# Nanobody substitutions at a helical face of a DUF4142 protein

The surface this nanobody covers is mostly helix, with a few loop residues and a mix of charged, polar and hydrophobic side chains. It belongs to a DUF4142 domain-containing protein from Paucibacter aquatile. Every structure and outcome here comes from prediction, with no assay behind it.

The target sequence: MLLRHLAALSSLAWALSSAASESVSGVAPQAIECARAKYQRHVRAQQQWQHGLAALIVRTDGQYKDLAAEQLRQQLRNIEINQLVVEHLLNRKTAVLMLDARPTNEWPDLLDRKEQAALLASSSRYAELSAQSRAERQAAASAGRSSNSEALGALVRGFSTTSPAYQALLAELSATLAELRQPGCAWQNPRR

The starting nanobody: QVQLVESGGGSVQAGGSLRLSCAASGYTRIIKIMGWFRQAPGKEREGVAALFTSDGITYYADSVKGRFTVSLDNAKNTVYLQMNSLKPEDTALYYCAAARSQNWWVLSPELYDYWGQGTQVTVSA

Folding the sequences together gives this model.
Amino acid sequence: MLLRHLAALSSLAWALSSAASESVSGVAPQAIECARAKYQRHVRAQQQWQHGLAALIVRTDGQYKDLAAEQLRQQLRNIEINQLVVEHLLNRKTAVLMLDARPTNEWPDLLDRKEQAALLASSSRYAELSAQSRAERQAAASAGRSSNSEALGALVRGFSTTSPAYQALLAELSATLAELRQPGCAWQNPRR
Amino acid sequence: QVQLVESGGGSVQAGGSLRLSCAASGYTRIIKIMGWFRQAPGKEREGVAALFTSDGITYYADSVKGRFTVSLDNAKNTVYLQMNSLKPEDTALYYCAAARSQNWWVLSPELYDYWGQGTQVTVSA
Repeated sequence: MLLRHLAALSSLAWALSSAASESVSGVAPQAIECARAKYQRHVRAQQQWQHGLAALIVRTDGQYKDLAAEQLRQQLRNIEINQLVVEHLLNRKTAVLMLDARPTNEWPDLLDRKEQAALLASSSRYAELSAQSRAERQAAASAGRSSNSEALGALVRGFSTTSPAYQALLAELSATLAELRQPGCAWQNPRR
Repeated sequence: QVQLVESGGGSVQAGGSLRLSCAASGYTRIIKIMGWFRQAPGKEREGVAALFTSDGITYYADSVKGRFTVSLDNAKNTVYLQMNSLKPEDTALYYCAAARSQNWWVLSPELYDYWGQGTQVTVSA
């Protein structure tokens, strides 16, 4: 149960395009802008969740202040990376059809290796954030800092039964993600 | 959807070795972390090892460092756990798991979205 809600945090984005003069088979120009707006809501919900969780950890046990701050920074960076991925995909008209068929947390996963190489070449911000993530993972693995995860994991596991604040945070995220799961951006034209 | 199937479990005497495999199928490009977990009777499920699929960086629980090695064969979408110098306390049901998001809690089961059914490892004294 808890893992499903945390799992919903993994990735996505969409928008409506303005000009209606060109419609690829079954995709209205407004579908791109709708998808973009939907993913912007997804990003905000994920950021709010991450900030709320970090604050709750620190409020509950201040010894984790630095580790919670490090986790928050890493997660906010991952959210930005995913946002850059989805913006890149939305610039590919055919990707809108594939994205709309999926939950928002799966949208960045459409980036294949060829498109990833294109994004690395075209976006210095994506390249920078990706390099920071790699360096940080390597440093943590070398130092063994991931081993603190057992104690912090145990604290967070306890929140599901001991923390009304955690339950409220999770309910808020779940409600937003449930709204975003509903399709409707790519297909606004019922066939008859 | 991602499906995970473990294999390679069995019985071995203390000091022996086993190699577990976990074949991933379905929409596997969503997987950012592959992990191995274990659960002994009456105990909570615990993280053993994890690997980031993007760069191969690995993490290990202190109890298995130097004895266990996790690796990935990208061509086969298969993660392995080489278990050497096995001890009776390594006896457990071993699970393969996959996560679509990244977190410093890579050995915490809460991060993982997909789970295999488990393979039994039994180490005799």

Residues are numbered sequentially along each chain, not by an antibody scheme. Each candidate is made from and compared with the working design, the best so far, which begins as the starting nanobody.

## Y27F/E110I

True or false: the Y27F/E110I candidate and the working design bind about equally? True, as predicted. In CDR1, Tyr27 only grazes the target, and Phe27 makes no steady contact. In CDR3, Ile110 still rests against the target's Arg157 but cannot form glutamate's salt bridge. The binder's Lys32 also loses its salt bridge to the target's Asp109, while CDR3 gains hydrogen bonds to target Gln74 and Asn78. Gains and losses may cancel, and neither substitution is kept.

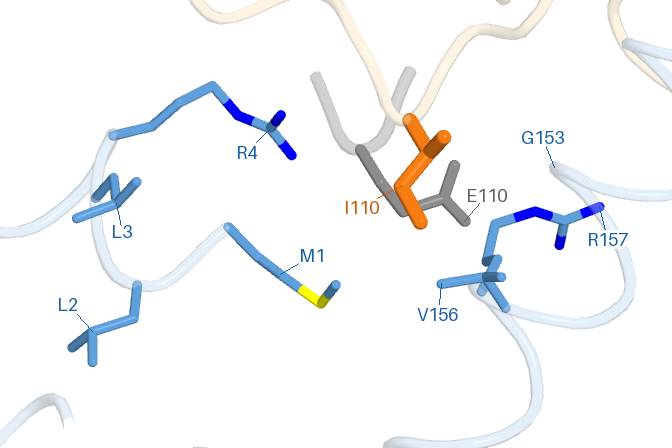
E110I near the target's Val156 and Arg157, with the old side chain gray, the new one orange and target residues blue. Here and below, any dashes link polar atoms that lie close in one sampled model; a bond that most other predictions lack is treated as absent in the text.

## R100S/W105Y

Is binding tighter or looser after R100S/W105Y? Looser, by prediction, so the pair is dropped. In CDR3, Arg100 hydrogen-bonds to the target's Asn105 and pairs with its Glu106, while Trp105 lies against hydrophobic target residues Leu53, Ile57, Leu152 and Val156. The candidate has no reliable modelled pose. Serine lacks arginine's charge and reach, and tyrosine offers less nonpolar surface than tryptophan, so either could be responsible.

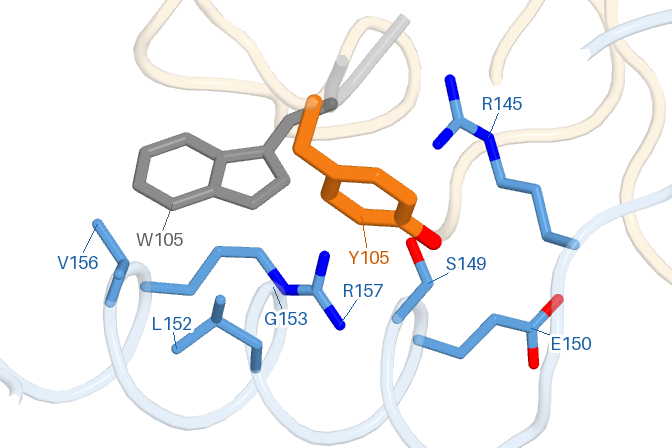
W105Y with the target's Leu152, Gly153 and Val156.

## R100P/W104F

Does R100P/W104F impair binding? Yes, predicted binding suffers, and the pair is set aside. Pro100 makes no lasting contact where arginine bonded to the target's Asn105 and Glu106. Also in CDR3, Trp104 sits against the target's Ala68 and Gln71, whereas Phe104 meets Glu70, Gln74 and Ala140. Both replacements of Arg100 accompany a setback, suggesting its polar contacts help this pose, though neither is tested alone.

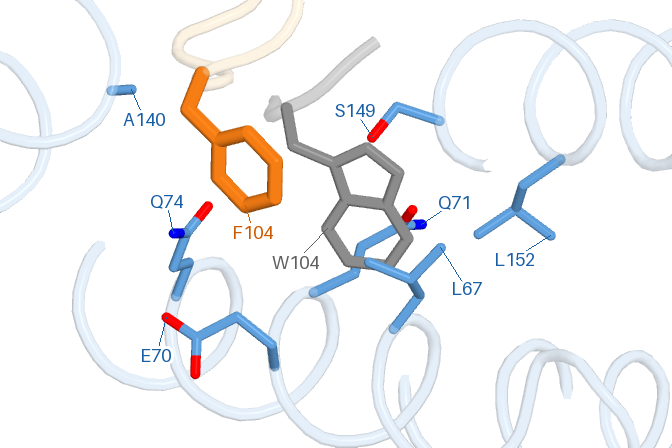
W104F among the target's Glu70, Gln71, Gln74 and Ala140.

## I57T

What is the effect of I57T on binding? Negative, in the model. Ile57 in CDR2 leans on the target's Arg137 and Gln138, while Thr57 reaches only Arg137. Long polar side chains have nonpolar stems, which the smaller, more polar threonine probably covers less well. Isoleucine stays.

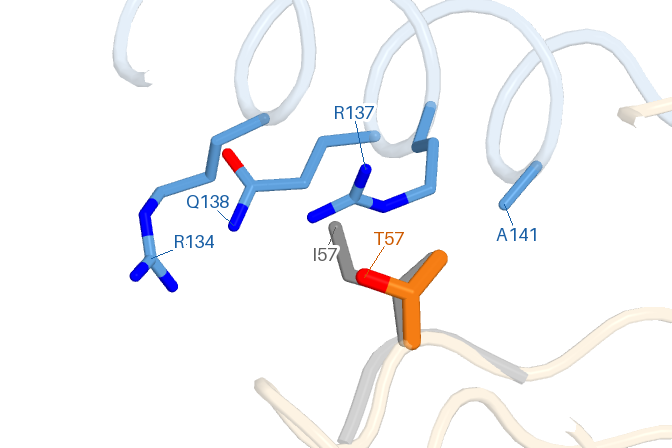
I57T beside the target's Arg137 and Gln138.

## I57Y/Y59W

The I57Y/Y59W candidate binds about as well as the working design: true or false? False; its predicted binding is far worse. Ile57 fits against the target's Arg137 and Gln138, and its CDR2 neighbor Tyr59 against Ala140. With both enlarged, the model cannot place the binder with confidence. Crowding against this helix is a plausible cause, and both substitutions are discarded.

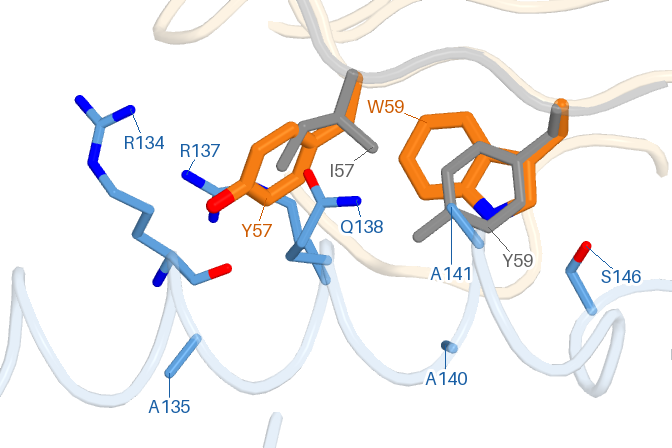
I57Y/Y59W laid onto the working design's pose, near the target's Arg137, Gln138 and Ala140.

## R29Q

Does R29Q make binding tighter or looser? Neither, really, according to the prediction. Arg29 in CDR1 hydrogen-bonds to the backbone of the target's Asp109, whereas Gln29 only brushes that area. The binder's Lys32 loses its salt bridge too, but Trp104 and Trp105 gain contact with the target's Ser149 and Gln71, respectively, perhaps compensating. The working design is unchanged.

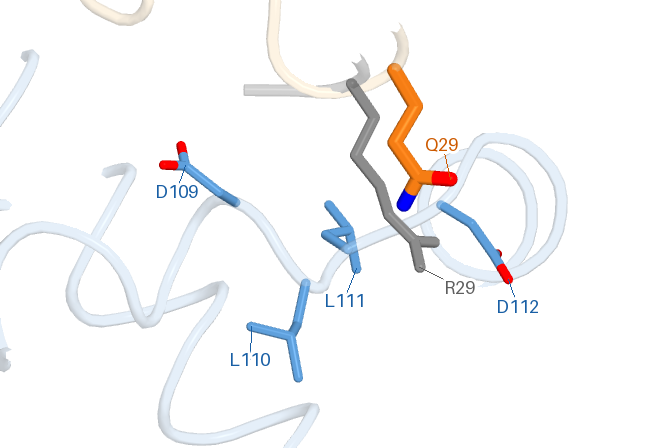
R29Q near the target's Asp109, Leu111 and Asp112.

## Q102N/W104M

Is binding impaired by Q102N/W104M? No, it is predicted to improve, and this becomes the working design. The pose shifts, and the backbone hydrogen bond from CDR3 position 102 moves from the target's Gln75 to Asn78. Met104 settles against target Gln74 and Arg137 instead of Ala68 and Gln71, and the binder's Trp105 now reaches Gln71. Slim, flexible methionine may let the loop seat better than a rigid ring does, but the two substitutions share the result.

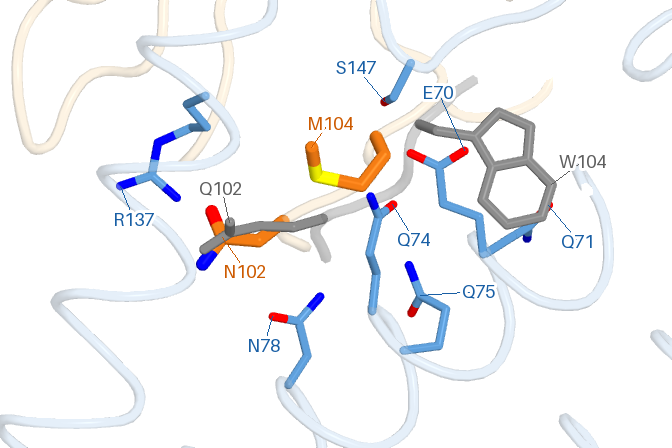
Q102N/W104M with the target's Gln71, Gln74, Gln75, Asn78 and Arg137.

## T58A

How does T58A affect binding? Positively, as computed, so Ala58 is carried forward. This CDR2 position hardly meets the target's Ala141 as either threonine or alanine, so the contacts do not explain the gain.

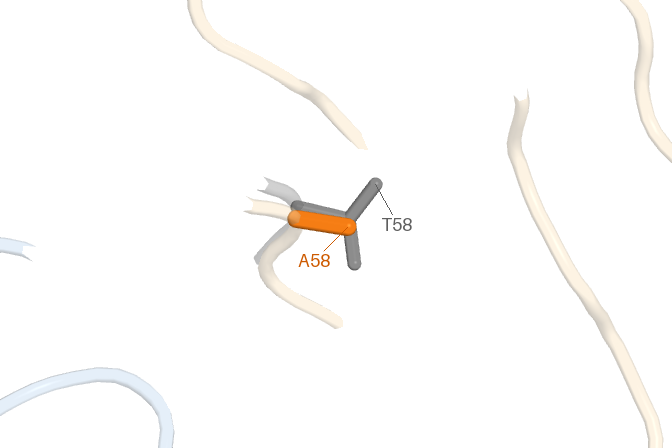
T58A, with no target residue close enough to be drawn.

## Y27F/I30S

Is it true that Y27F/I30S leaves binding about the same? No, the candidate is predicted to bind better, and both CDR1 substitutions are kept. Tyr27 only skims the target's Arg102 and Asp109, but Phe27 presses against Asp109 and Leu110. Ser30 preserves isoleucine's contact with Asp109, and the binder's Arg29 gains contact with target Asp112. Losing the hydroxyl may let the ring sit closer, though Phe27 made no steady contact in the first candidate, so its surroundings seem to matter.

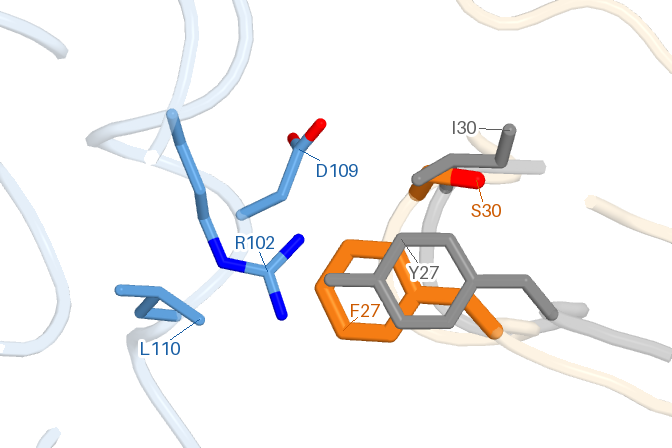
Y27F/I30S by the target's Arg102, Asp109 and Leu110.

## S54E/I57H

Tighter or looser binding after S54E/I57H? Far looser in the prediction, and the pair is rejected. In CDR2, Ser54 hydrogen-bonds to the target's Arg137, and Ile57 lies along Arg137 and Gln138. The candidate yields no dependable pose. Glutamate might seem a natural partner for arginine, but it adds bulk and charge beside the binder's Asp55, while histidine puts a polar ring in place of a hydrophobic chain. Either could spoil the fit.

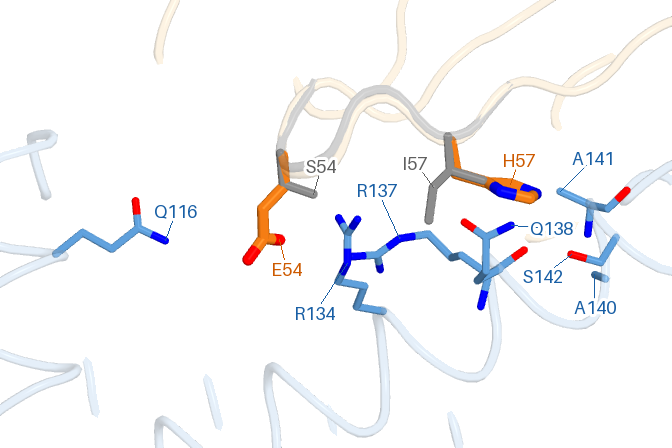
S54E/I57H laid onto the working design's pose, near the target's Arg134, Arg137 and Gln138.

## N102Q/S108N

Does N102Q/S108N impair binding? No, predicted binding is left intact, though without a gain the pair is not adopted. In CDR3, Asn102 makes backbone hydrogen bonds to the target's Gln75 and Asn78, and Gln102 retains the one to Gln75. Ser108 grazes the target's Arg157, whereas Asn108 touches its Leu3. Position 102 may accept either amide because these bonds use backbone atoms.

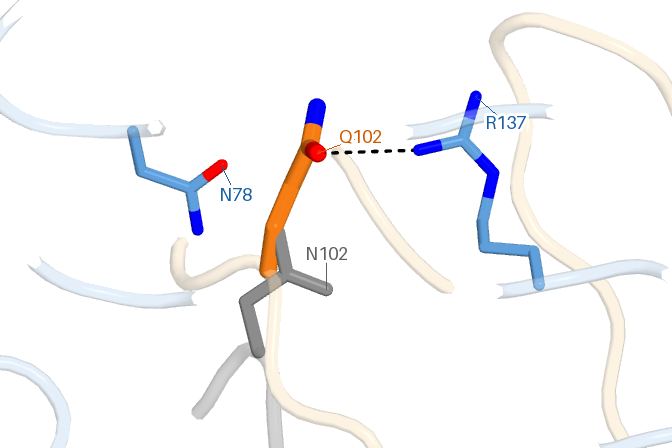
N102Q with the target's Asn78 and Arg137.

## F27L/A58V

What is the effect of F27L/A58V on binding? Strongly negative, by computation, so neither is kept. Phe27 rests on the target's Asp109 and Leu110, but Leu27 only brushes Arg102, perhaps lacking the ring's reach. Val58, like alanine, scarcely touches target Ala141, and the binder's Asn102 loses its backbone bond to target Asn78. Valine also restores threonine's branching next to the backbone, which CDR2 may disfavor here, but the blame cannot be divided.

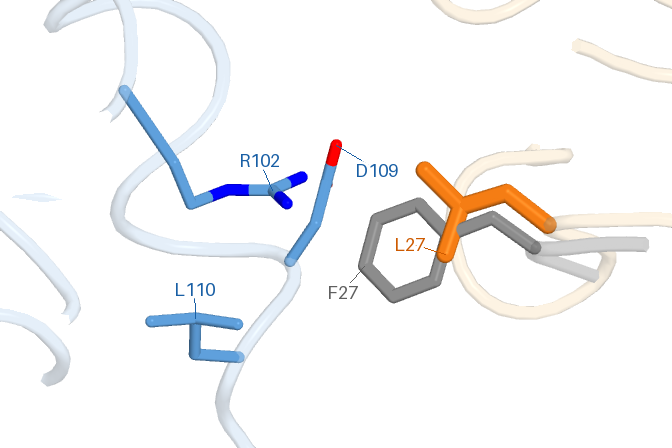
F27L near the target's Arg102, Asp109 and Leu110.

## I57A/Y59R

True or false: the I57A/Y59R candidate matches the working design in binding? False; it is predicted to bind far worse and is dropped. Ile57 covers the target's Arg137 and Gln138, while Tyr59 now hydrogen-bonds to the Arg137 backbone and lies over Ala140 and Ala141. No trustworthy pose emerges after the substitutions. Alanine removes most of a hydrophobic side chain, and arginine brings positive charge near the target's own, so both plausibly contribute.

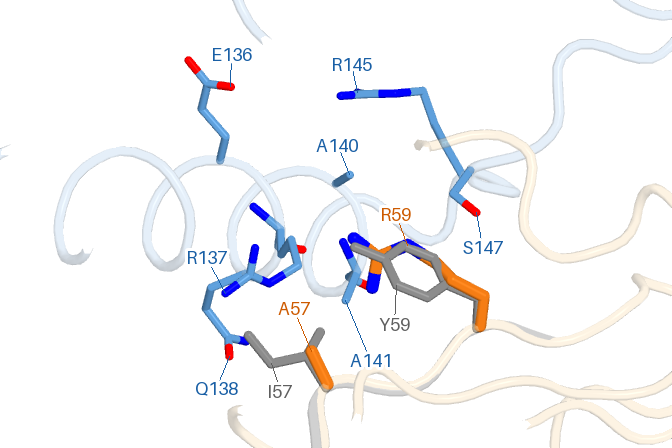
I57A/Y59R laid onto the working design's pose, near the target's Arg137, Gln138, Ala140 and Ala141.

## E110I/L111Q

With E110I/L111Q, is binding tighter or looser? Tighter, as modelled, and both CDR3 substitutions join the working design. Ile110 gives up the salt bridge to the target's Arg157 but lies against both that residue and Val156. Binder position 111 has no steady contact before or after. Elsewhere, the binder's Phe27 reaches target Glu106, and Asn102 and Asn103 gain hydrogen bonds to target Asn78 and Gln71, respectively, while Arg29, Ser30 and Ser54 lose contacts.

Hydrophobic contact may suit this spot, but E110I brought no gain with Y27F in the starting design, so Gln111 or the intervening changes may matter too.

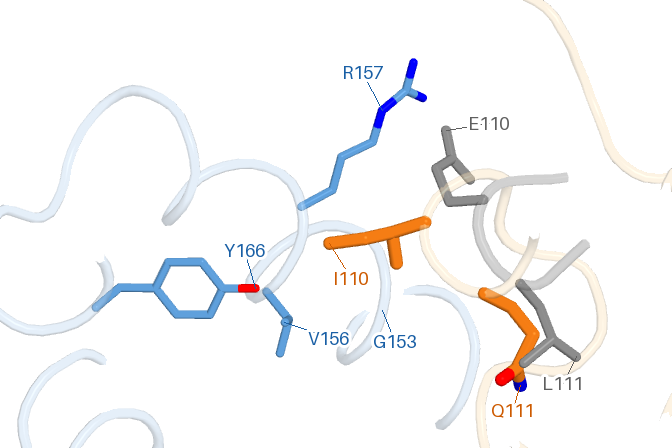
E110I/L111Q by the target's Val156, Arg157 and Tyr166.

## N103L/M104L

Does N103L/M104L harm binding? Yes, predicted binding falls sharply, and the pair is discarded. In CDR3, Leu103 cannot make asparagine's hydrogen bond to the target's Gln71 and only skims Gln75. Met104 nestles among target Leu67, Glu70, Gln71 and Ser149, with a backbone bond to Gln71, while Leu104 meets only Gln74. The binder's backbone bonds to target Gln75 and Glu150 also go, from Asn102 and Val106, and small gains elsewhere do not compensate. The lost amide, leucine's branching or both may unseat the loop.

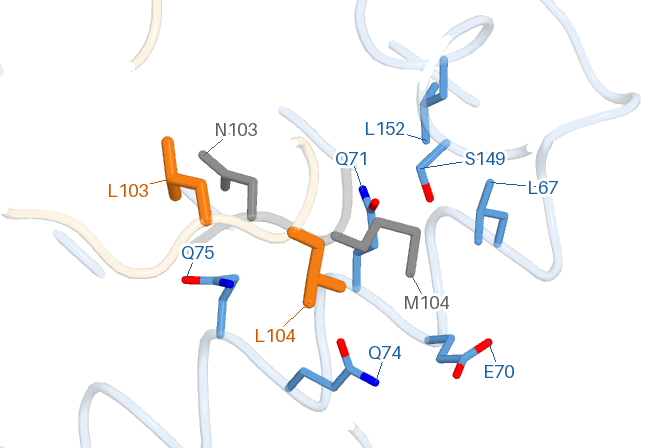
N103L/M104L among the target's Leu67, Glu70, Gln71, Gln75 and Ser149.

## The resulting design

Which design is best overall? It is the one carrying Y27F/I30S/T58A/Q102N/W104M/E110I/L111Q, which has a confidently modelled interface and is predicted to bind far better than the start.

Its sequence: QVQLVESGGGSVQAGGSLRLSCAASGFTRSIKIMGWFRQAPGKEREGVAALFTSDGIAYYADSVKGRFTVSLDNAKNTVYLQMNSLKPEDTALYYCAAARSNNMWVLSPIQYDYWGQGTQVTVSA

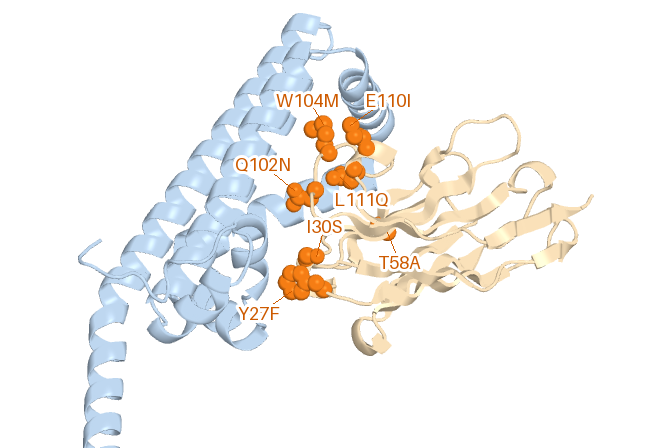
The final complex, with the target pale blue, the binder pale orange and the side chains that differ from the start as orange spheres.

## What does this target want from a binder?

In CDR3, the predictions favor an amide at 102 near the target's Gln75 and Asn78, asparagine at 103 for Gln71, and flexible methionine at 104. Tryptophan at 105 covers target Leu152 and Val156, the binder's backbone at 106 to 108 bonds to target Glu150, and hydrophobic Ile110 meets target Val156 and Arg157.

In CDR2, they favor surrounding the target's Arg137 with Phe52, acidic Asp55, hydrophobic Ile57 and Tyr59, with small alanine at 58. In CDR1, they favor an aromatic Phe27 and basic Lys32 by the target's Asp109.

They disfavor shrinking, enlarging or adding polarity to Ile57, replacing Tyr59 with tryptophan or arginine, and putting leucines at 103 and 104. Only I57T, T58A and R29Q are tested singly, so most of these preferences rest on combinations.